The target is an NfeD-like C-terminal domain-containing protein from Cyanophyceae.

Target sequence: MLFFSDEWDREAIVDEEIPPRRPGRAQFRGSYWMARCQQPILLKPGTLVRVIEIRNTTLIVEPVPNYDSQ

Starting minibinder sequence: MTERQRRRVEALEALLEIVQEAEKAYHRASEKAWDIAEEIIDEVAEESPEKAEELYNFVDRKLEEAANEFFGPTHALADRLIRLIREIEEEAQ

Structure prediction before any mutation:
């Protein structure tokens, strides 16, 4: 039996803005995490993001695509 | 849910809230540190882009190291508290 693990636990909400070259803050799994985006963009509070990697205690995130085929 | 189970959940939730407040407070301190550092880095960049990048890398590395020392334990504690709450709630079903 196969389970897909990414349906519930890859989404986070930006809590403090995430600028291009420094960490911001996101709510993830009941905690507040330092979060970085590798794109040269600023993510504002309230933005839904996807966690693409957990680097030690920092989330690497990306904005959710314009459409969601899931 | 039994009265004992309810008291345990309430206590665990109170601890989780304390951990969450500590996480937010640490982040606020980190934000202030970056605000100050960026002003200095920008001034240095007007004189030497190479030295500004060196300073940026130093600050980035040191703040990340400090954050790992703080968030490693606090994330672990929060995860444990959330799991314990969930277990009690499942027992009550």
């Amino acid at each position: 039996m196969l389970f897909f693990s990414d349906e519930w636990d890859r989404e986070a909400i930006v809590d403090e803005e995430i600028p291009p070259r420094r960490p911001g803050r996101a709510q993830f799994r009941g905690s507040y995490w330092m979060a970085r985006c590798q794109q040269p963009i600023l993510l504002k509070p309230g933005t839904l993001v996807r966690v693409i990697e957990i680097r030690n205690t920092t989330l690497i995130v990306e904005p959710v695509p314009n459409y969601d085929s899931q | 849910m039994t009265e004992r189970q309810r008291r345990r959940v309430e206590a665990l939730e109170a601890l989780l809230e304390i951990v969450q407040e500590a996480e937010k407070a640490y982040h606020r301190a980190s934000e202030k540190a970056w605000d100050i550092a960026e002003e200095i880095i920008d001034e240095v960049a007007e004189e030497s882009p190479e030295k500004a990048e060196e300073l940026y890398n130093f600050v980035d590395r040191k703040l990340e190291e400090a954050a790992n020392e703080f968030f490693g334990p606090t994330h672990a504690l929060a995860d444990r508290l959330i799991r314990l709450i969930r277990e009690i709630e499942e027992e009550a079903q």

All structures and effects described here come from computational prediction rather than measurement, and real binding may differ.

The first mutant carries E31N in helix 1 of the binder, where the glutamate forms a salt bridge and a backbone hydrogen bond with target R22. Predicted affinity is higher, and the substitution is kept. The asparagine retains the backbone bond and trades the salt bridge for a hydrogen bond to target E16, while binder Y26 and A67 come to rest against target M34. A neutral amide probably suits a site beside the acidic E16 better than another carboxylate does.

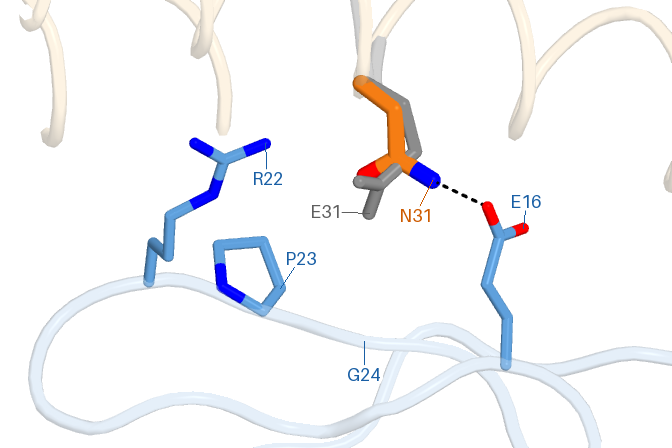
E31N beside target E16, R22, P23 and G24, with the old side chain in gray, the new one in orange and target residues in blue. Only one of the repeated predictions is pictured each time, with dashes for its possible hydrogen bonds; the discussion ignores those that don't recur across predictions.

H27F/N68H replaces a helix 1 histidine lying against target R25, W33 and M34, and a helix 2 asparagine that touches target N56 and hydrogen-bonds to T57. Predicted binding is reduced, so neither substitution is kept. The phenylalanine covers target E16, G24, R25 and M34, but H68 makes no bond to T57, and binder E23 loses its bond to the target Y32 backbone. These polar losses may explain the result, though the two substitutions cannot be judged separately.

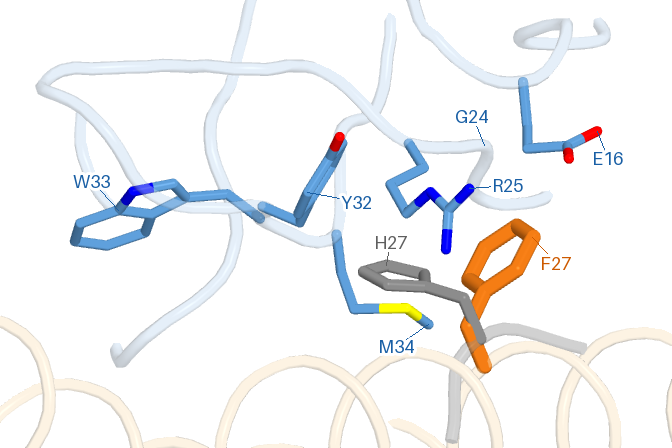
H27F among target E16, G24, R25, Y32, W33 and M34.

E23D shortens a helix 1 side chain that rests on target S31 and hydrogen-bonds to the backbone of Y32. The mutant has lower predicted affinity and is set aside. Aspartate finds no lasting contact, and nearby binder Q20 loses its hold on target G30 and Y32. Since the charge is the same, the likely cause is reach: the shorter side chain falls short of the target strand.

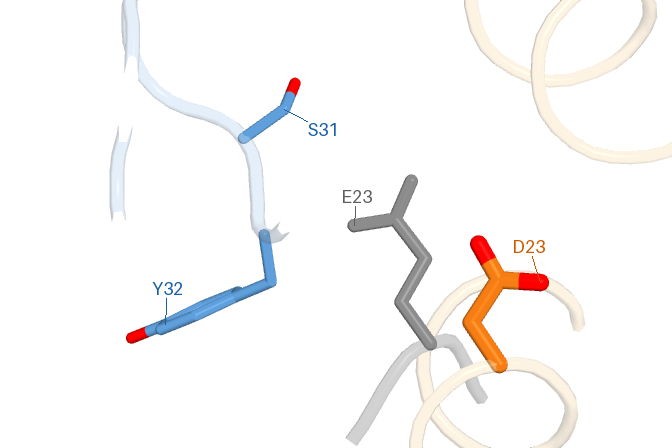
E23D opposite target S31 and Y32.

In E23Q/H27F, the same glutamate, bonded to the target Y32 backbone, changes together with the histidine on target R25, W33 and M34. Predicted binding is improved, and both substitutions join E31N in the best design so far. Q23 keeps the backbone bond, lies against Y32 and hydrogen-bonds to target S31, while F27 spreads over target E16, G24, R25 and M34. Binder N31 gives up its bond to E16. Glutamine has the reach of glutamate and can also donate hydrogen bonds, which plausibly suits an exposed strand, but the gain belongs to the pair.

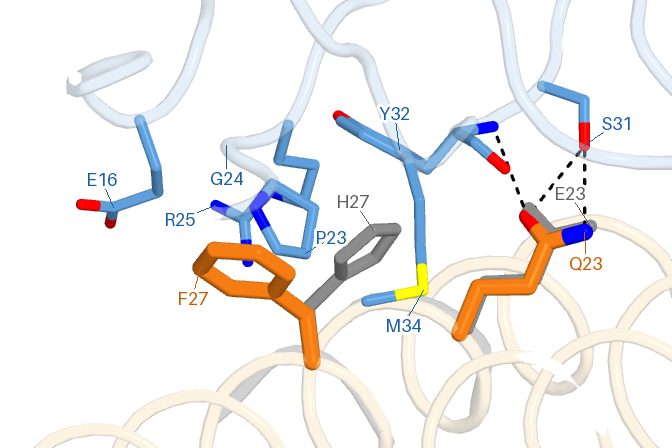
E23Q/H27F with target E16, P23, G24, R25, S31, Y32 and M34.

E38N/F71L alters a helix 1 glutamate that lies along target R22 in a salt bridge, and a helix 2 phenylalanine touching target M34 and T57. Predicted binding is essentially unchanged, and the pair is not adopted. N38 only grazes R22, and L71 reaches T57 alone. Binder F27 moves off target E16 and G24 onto Y32 and W33. Either the lost contacts contribute little or this rearrangement compensates for them.

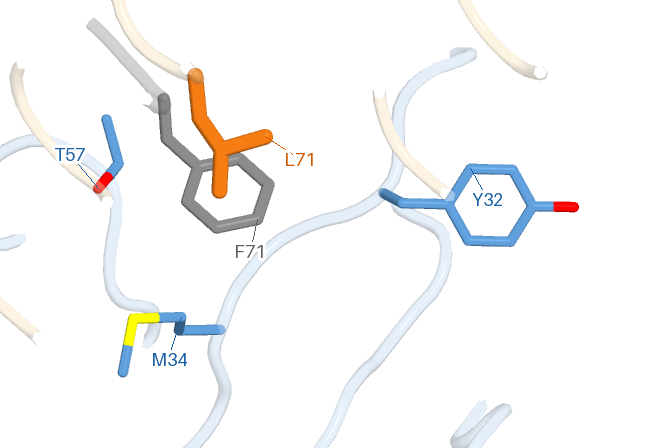
F71L near target Y32, M34 and T57.

E38P replaces that same salt-bridge partner of target R22, this time by itself. Predicted affinity is much lower, and the glutamate stays. Proline makes no stable contact, and binder N31 also loses its hydrogen bonds to R22. Because the preceding mutant tolerates losing the salt bridge, the damage probably arises in the backbone. Proline lacks an amide hydrogen and tends to kink a helix, which could displace neighboring contacts.

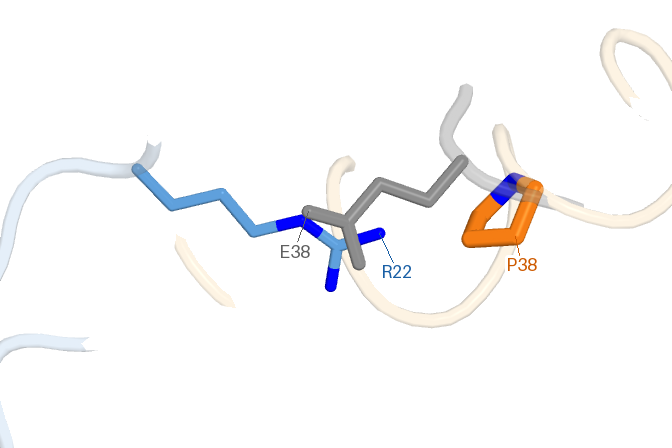
E38P next to target R22.

D60N/N68D/E89L makes three substitutions along helix 2. D60 forms a salt bridge with target R36, N68 touches target N56 and hydrogen-bonds to T57, and E89 has no regular partner on the target. Predicted affinity is higher, and all three are carried forward. N60 holds R36 through a hydrogen bond, D68 bonds to both N56 and T57, and L89 remains out of contact. A carboxylate accepting bonds from neighboring polar residues is an attractive explanation, although the other substitutions may contribute.

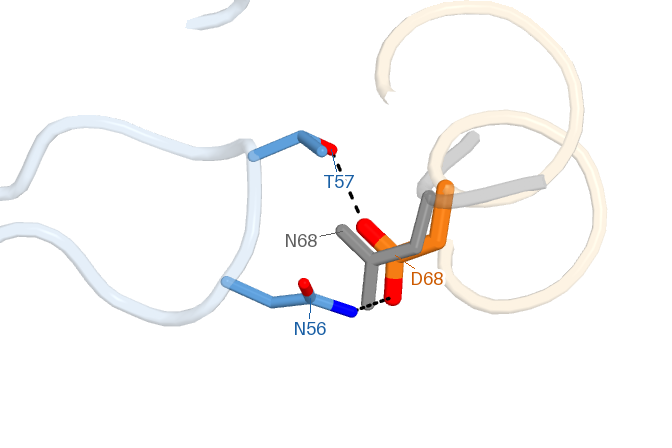
N68D facing target N56 and T57.

F27W/D35A/N60M changes the ring over target E16, G24, R25 and M34, a helix 1 aspartate paired with target R22, and the asparagine bonded to target R36. Predicted binding is sharply reduced, and the mutant is dropped. Tryptophan stays on the patch and even hydrogen-bonds to E16, but A35 and M60 lose their partners, and binder N31 lets go of R22. Weaker engagement of both arginines is a likely cause, perhaps compounded by the bulkier ring.

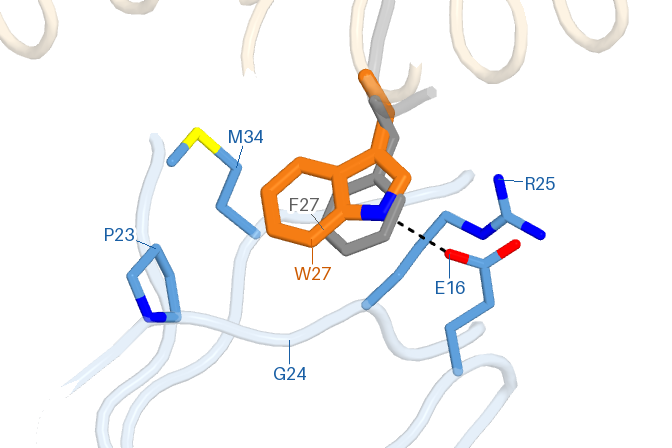
F27W over target E16, P23, G24, R25 and M34.

Y56L/R86L, in helix 2, replaces a tyrosine that leans on target R21 and hydrogen-bonds to its backbone, along with an arginine that has no settled contact. With predicted binding about unchanged, the best design so far stands. L56 still leans on R21, and L86 stays clear of the target. The tyrosine's hydrogen bond therefore seems dispensable when a nonpolar contact remains, though a renewed bond from binder Q23 to target S31 may offset its loss.

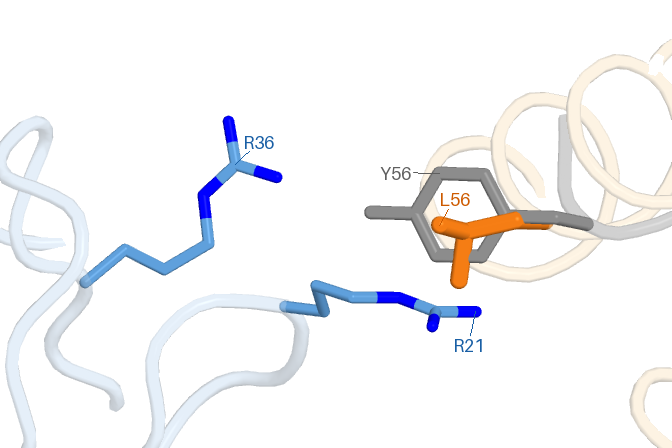
Y56L with target R21 and R36.

A67V/H75N/D79N also lies in helix 2. A67 touches target M34, H75 hydrogen-bonds to the target Y32 backbone while resting on W33 and T57, and D79 brushes target R29. The combination gives far lower predicted affinity and is discarded. V67 still meets M34, but N75 merely skims T57 and N79 has no partner. Binder Q20 and Q23 also lose their bonds to the target backbone. Removing the histidine, which offers both a ring and a hydrogen bond, is the most plausible cause, although crowding by valine cannot be excluded.

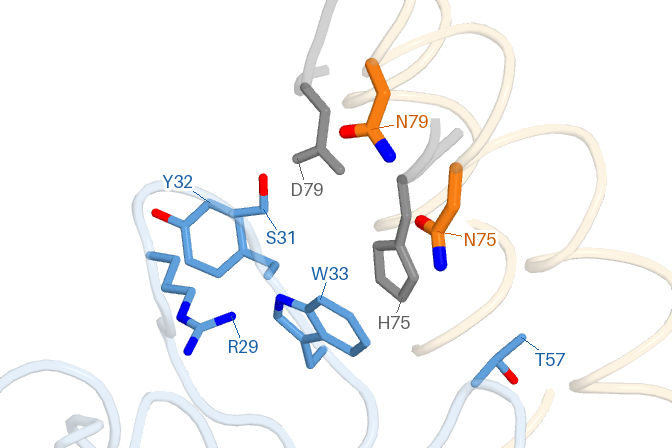
H75N/D79N beside target R29, S31, Y32, W33 and T57.

F27Q/E38L exchanges the ring on target E16, G24, R25 and M34 for an amide, and the glutamate paired with target R22 for a nonpolar residue. Predicted binding is greatly reduced, and neither is retained. Q27 touches the same residues and adds a hydrogen bond to R25, while L38 lies against target R21 and R22. Elsewhere, binder R28 approaches the like-charged target R25, and binder D42 takes over from E53 at R21. Loss of the aromatic surface and this repulsion may outweigh the new contacts, but the cost cannot be assigned to one substitution.

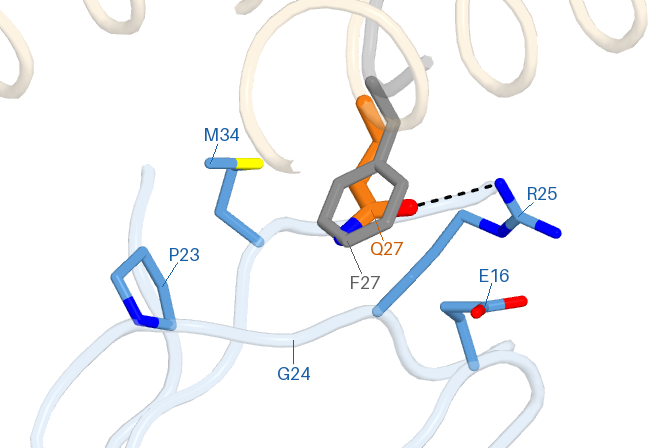
F27Q against target E16, P23, G24, R25 and M34.

N60D/P73K/R86E returns the residue hydrogen-bonded to target R36 to aspartate and changes two helix 2 residues that lack steady partners. Predicted affinity is much lower, so the best design so far is left as it is. D60 regains its salt bridge, and K73 and E86 stay off the target, yet binder H75 slips from target T57 and binder I82 from target G30. The contacts do not readily explain so large a drop. Removing the proline may reshape helix 2 and shift the residues that follow it.

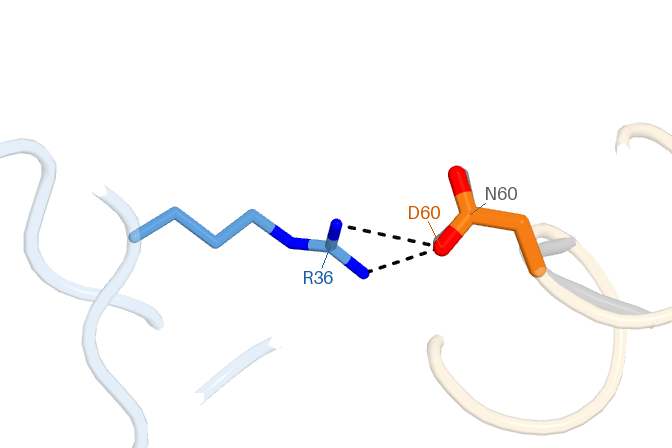
N60D opposite target R36.

Q23I/E64Y replaces the glutamine that touches target Y32 and bonds to its backbone, and a helix 2 glutamate salt-bridged to target R36. Predicted binding is reduced, and the pair is rejected. Y64 hydrogen-bonds to target N56 and the R55 backbone and rests on T58, but the salt bridge is gone. I23 touches Y32 with a side chain that cannot hydrogen-bond. As with E23D, losing the bond to the strand may be the cost, though the change at position 64 could share in it.

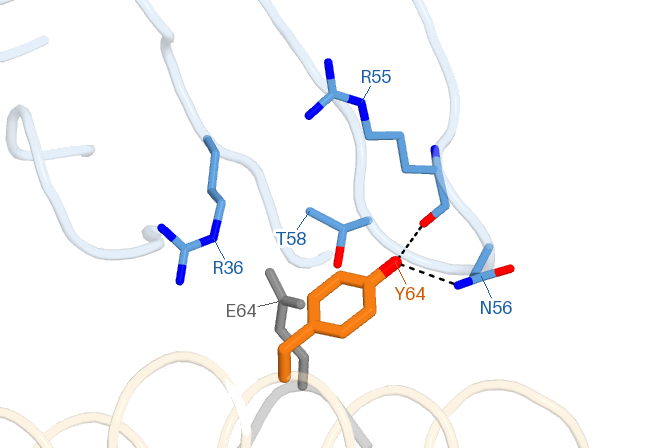
E64Y among target R36, R55, N56 and T58.

In E13L/D68N/D79F, the aspartate bonded to target N56 and T57 changes along with E13, a helix 1 residue outside the interface, and D79, which skims target R29. Predicted affinity is lower, and none of the three is kept. N68 retains the bond to T57 but not to N56, and neither L13 nor F79 finds a partner. Binder Q20 and Q23 lose their bonds to the target backbone as well. The result fits a preference for aspartate at position 68 without isolating it.

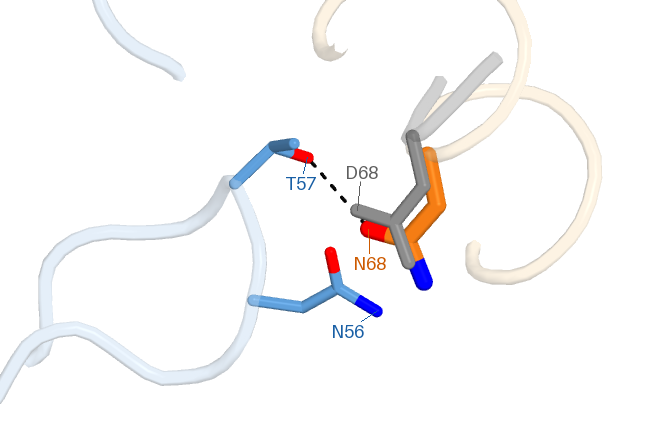
D68N next to target N56 and T57.

F27M/I85L puts a flexible chain in place of the ring over target E16, G24, R25 and M34, and alters a helix 2 isoleucine with no regular contact. This mutant shows reduced predicted binding and is passed over. M27 lies on target R25, Y32, W33 and M34, L85 remains uninvolved, and binder N31 loses a hydrogen bond to target R22. Phenylalanine shifts similarly in E38N/F71L at no net cost, so its rigid, flat shape may matter more than its exact neighbors.

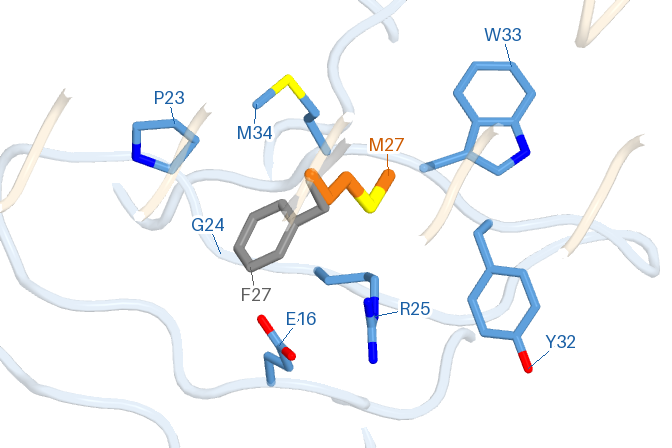
F27M with target E16, P23, G24, R25, Y32, W33 and M34.

K24P replaces a helix 1 lysine that lies against target R25 and Y32. Predicted affinity is far lower, and the lysine remains. Proline touches only Y32, while binder Q20, Y26 and H75 lose contact with target Y32, M34 and T57, respectively. Losses spread over both helices suggest that, as at position 38, proline distorts the backbone that positions other side chains.

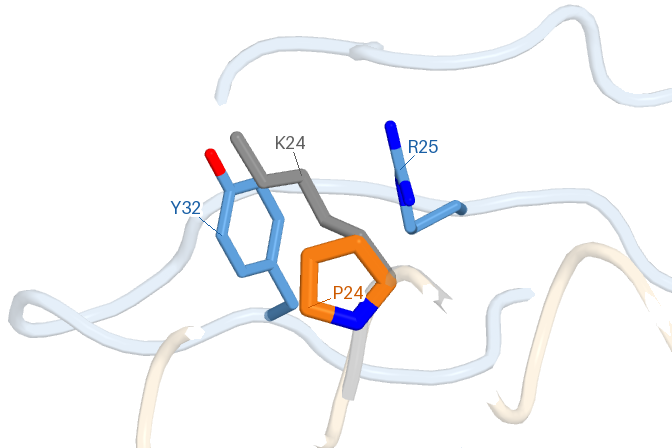
K24P beside target R25 and Y32.

L16N changes a helix 1 leucine that only just reaches target G30. Predicted binding is reduced, so the leucine is retained. Asparagine is equally peripheral; binder Y26 loses target M34, while binder Q23 gains a bond to target S31. These contacts offer no clear explanation. Leucine favors helices much more than asparagine does, and may be supporting the binder's own fold.

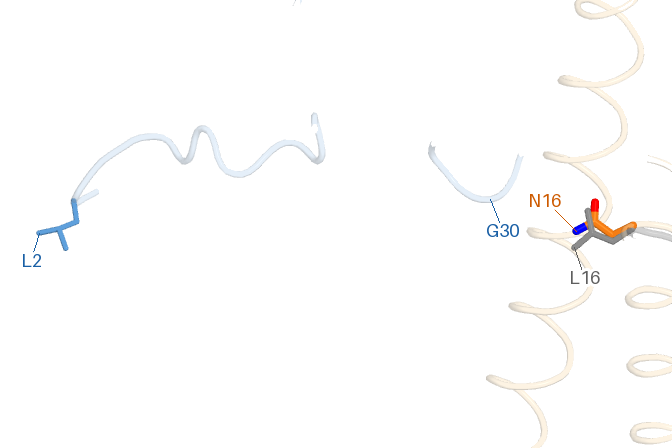
L16N near target L2 and G30.

F27I/S30E replaces the ring on target E16, G24, R25 and M34, and a serine one turn away that grazes M34. Predicted affinity is lower, and the pair is not taken up. I27 covers only R25 and M34, E30 settles against M34, and binder R28 again nears target R25. A smaller, branched residue probably covers this patch less well, and a carboxylate beside methionine may add to the penalty.

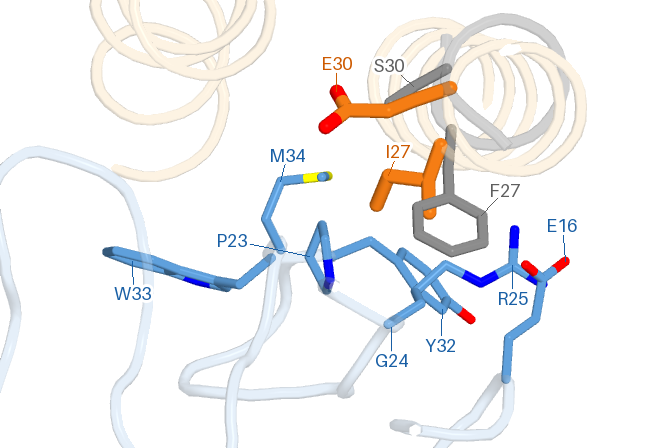
F27I/S30E facing target E16, P23, G24, R25, Y32, W33 and M34.

The best design overall is E23Q/H27F/E31N/D60N/N68D/E89L. Its predicted affinity is much higher than that of the starting design, and its interface is modelled with confidence.

Final sequence: MTERQRRRVEALEALLEIVQEAQKAYFRASNKAWDIAEEIIDEVAEESPEKAEELYNFVNRKLEEAADEFFGPTHALADRLIRLIREILEEAQ

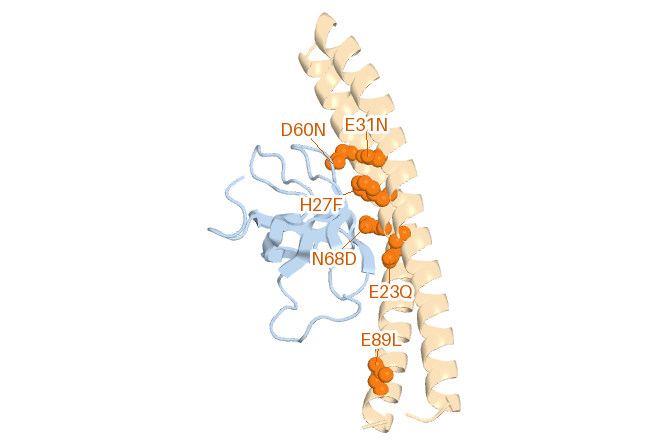
The final complex, with the target in pale blue, the binder in pale orange and side chains that differ from the start as orange spheres.

The predictions favor a binder that combines hydrogen bonds to the target backbone with nonpolar cover around target M34. Binder Q20, Q23 and H75 bond to the backbone at target G30 and Y32. Position 23 appears to need a long polar side chain, and position 75 is best left as histidine. Binder Y26, F27, A67 and F71 surround M34. At position 27, phenylalanine fares better than tryptophan, glutamine, methionine or isoleucine, although every comparison includes other substitutions.

Around this center, the favored residues are asparagine at 31 beside target R22 and, as part of a joint gain, asparagine at 60 beside target R36 and aspartate at 68 beside target N56 and T57. Binder W34, D35 and E38 also engage target R22, while E53 and Y56 meet target R21 and E64 pairs with target R36. Not every salt bridge is needed, and leucine at 56 or 71 is tolerated in the combinations tried.

The predictions argue against proline within the contacting stretch of helix 1, a shortened side chain at 23, asparagine in place of L16, and stripping several partners from the target's arginines at once. New contacts count for little when established ones are lost in making them.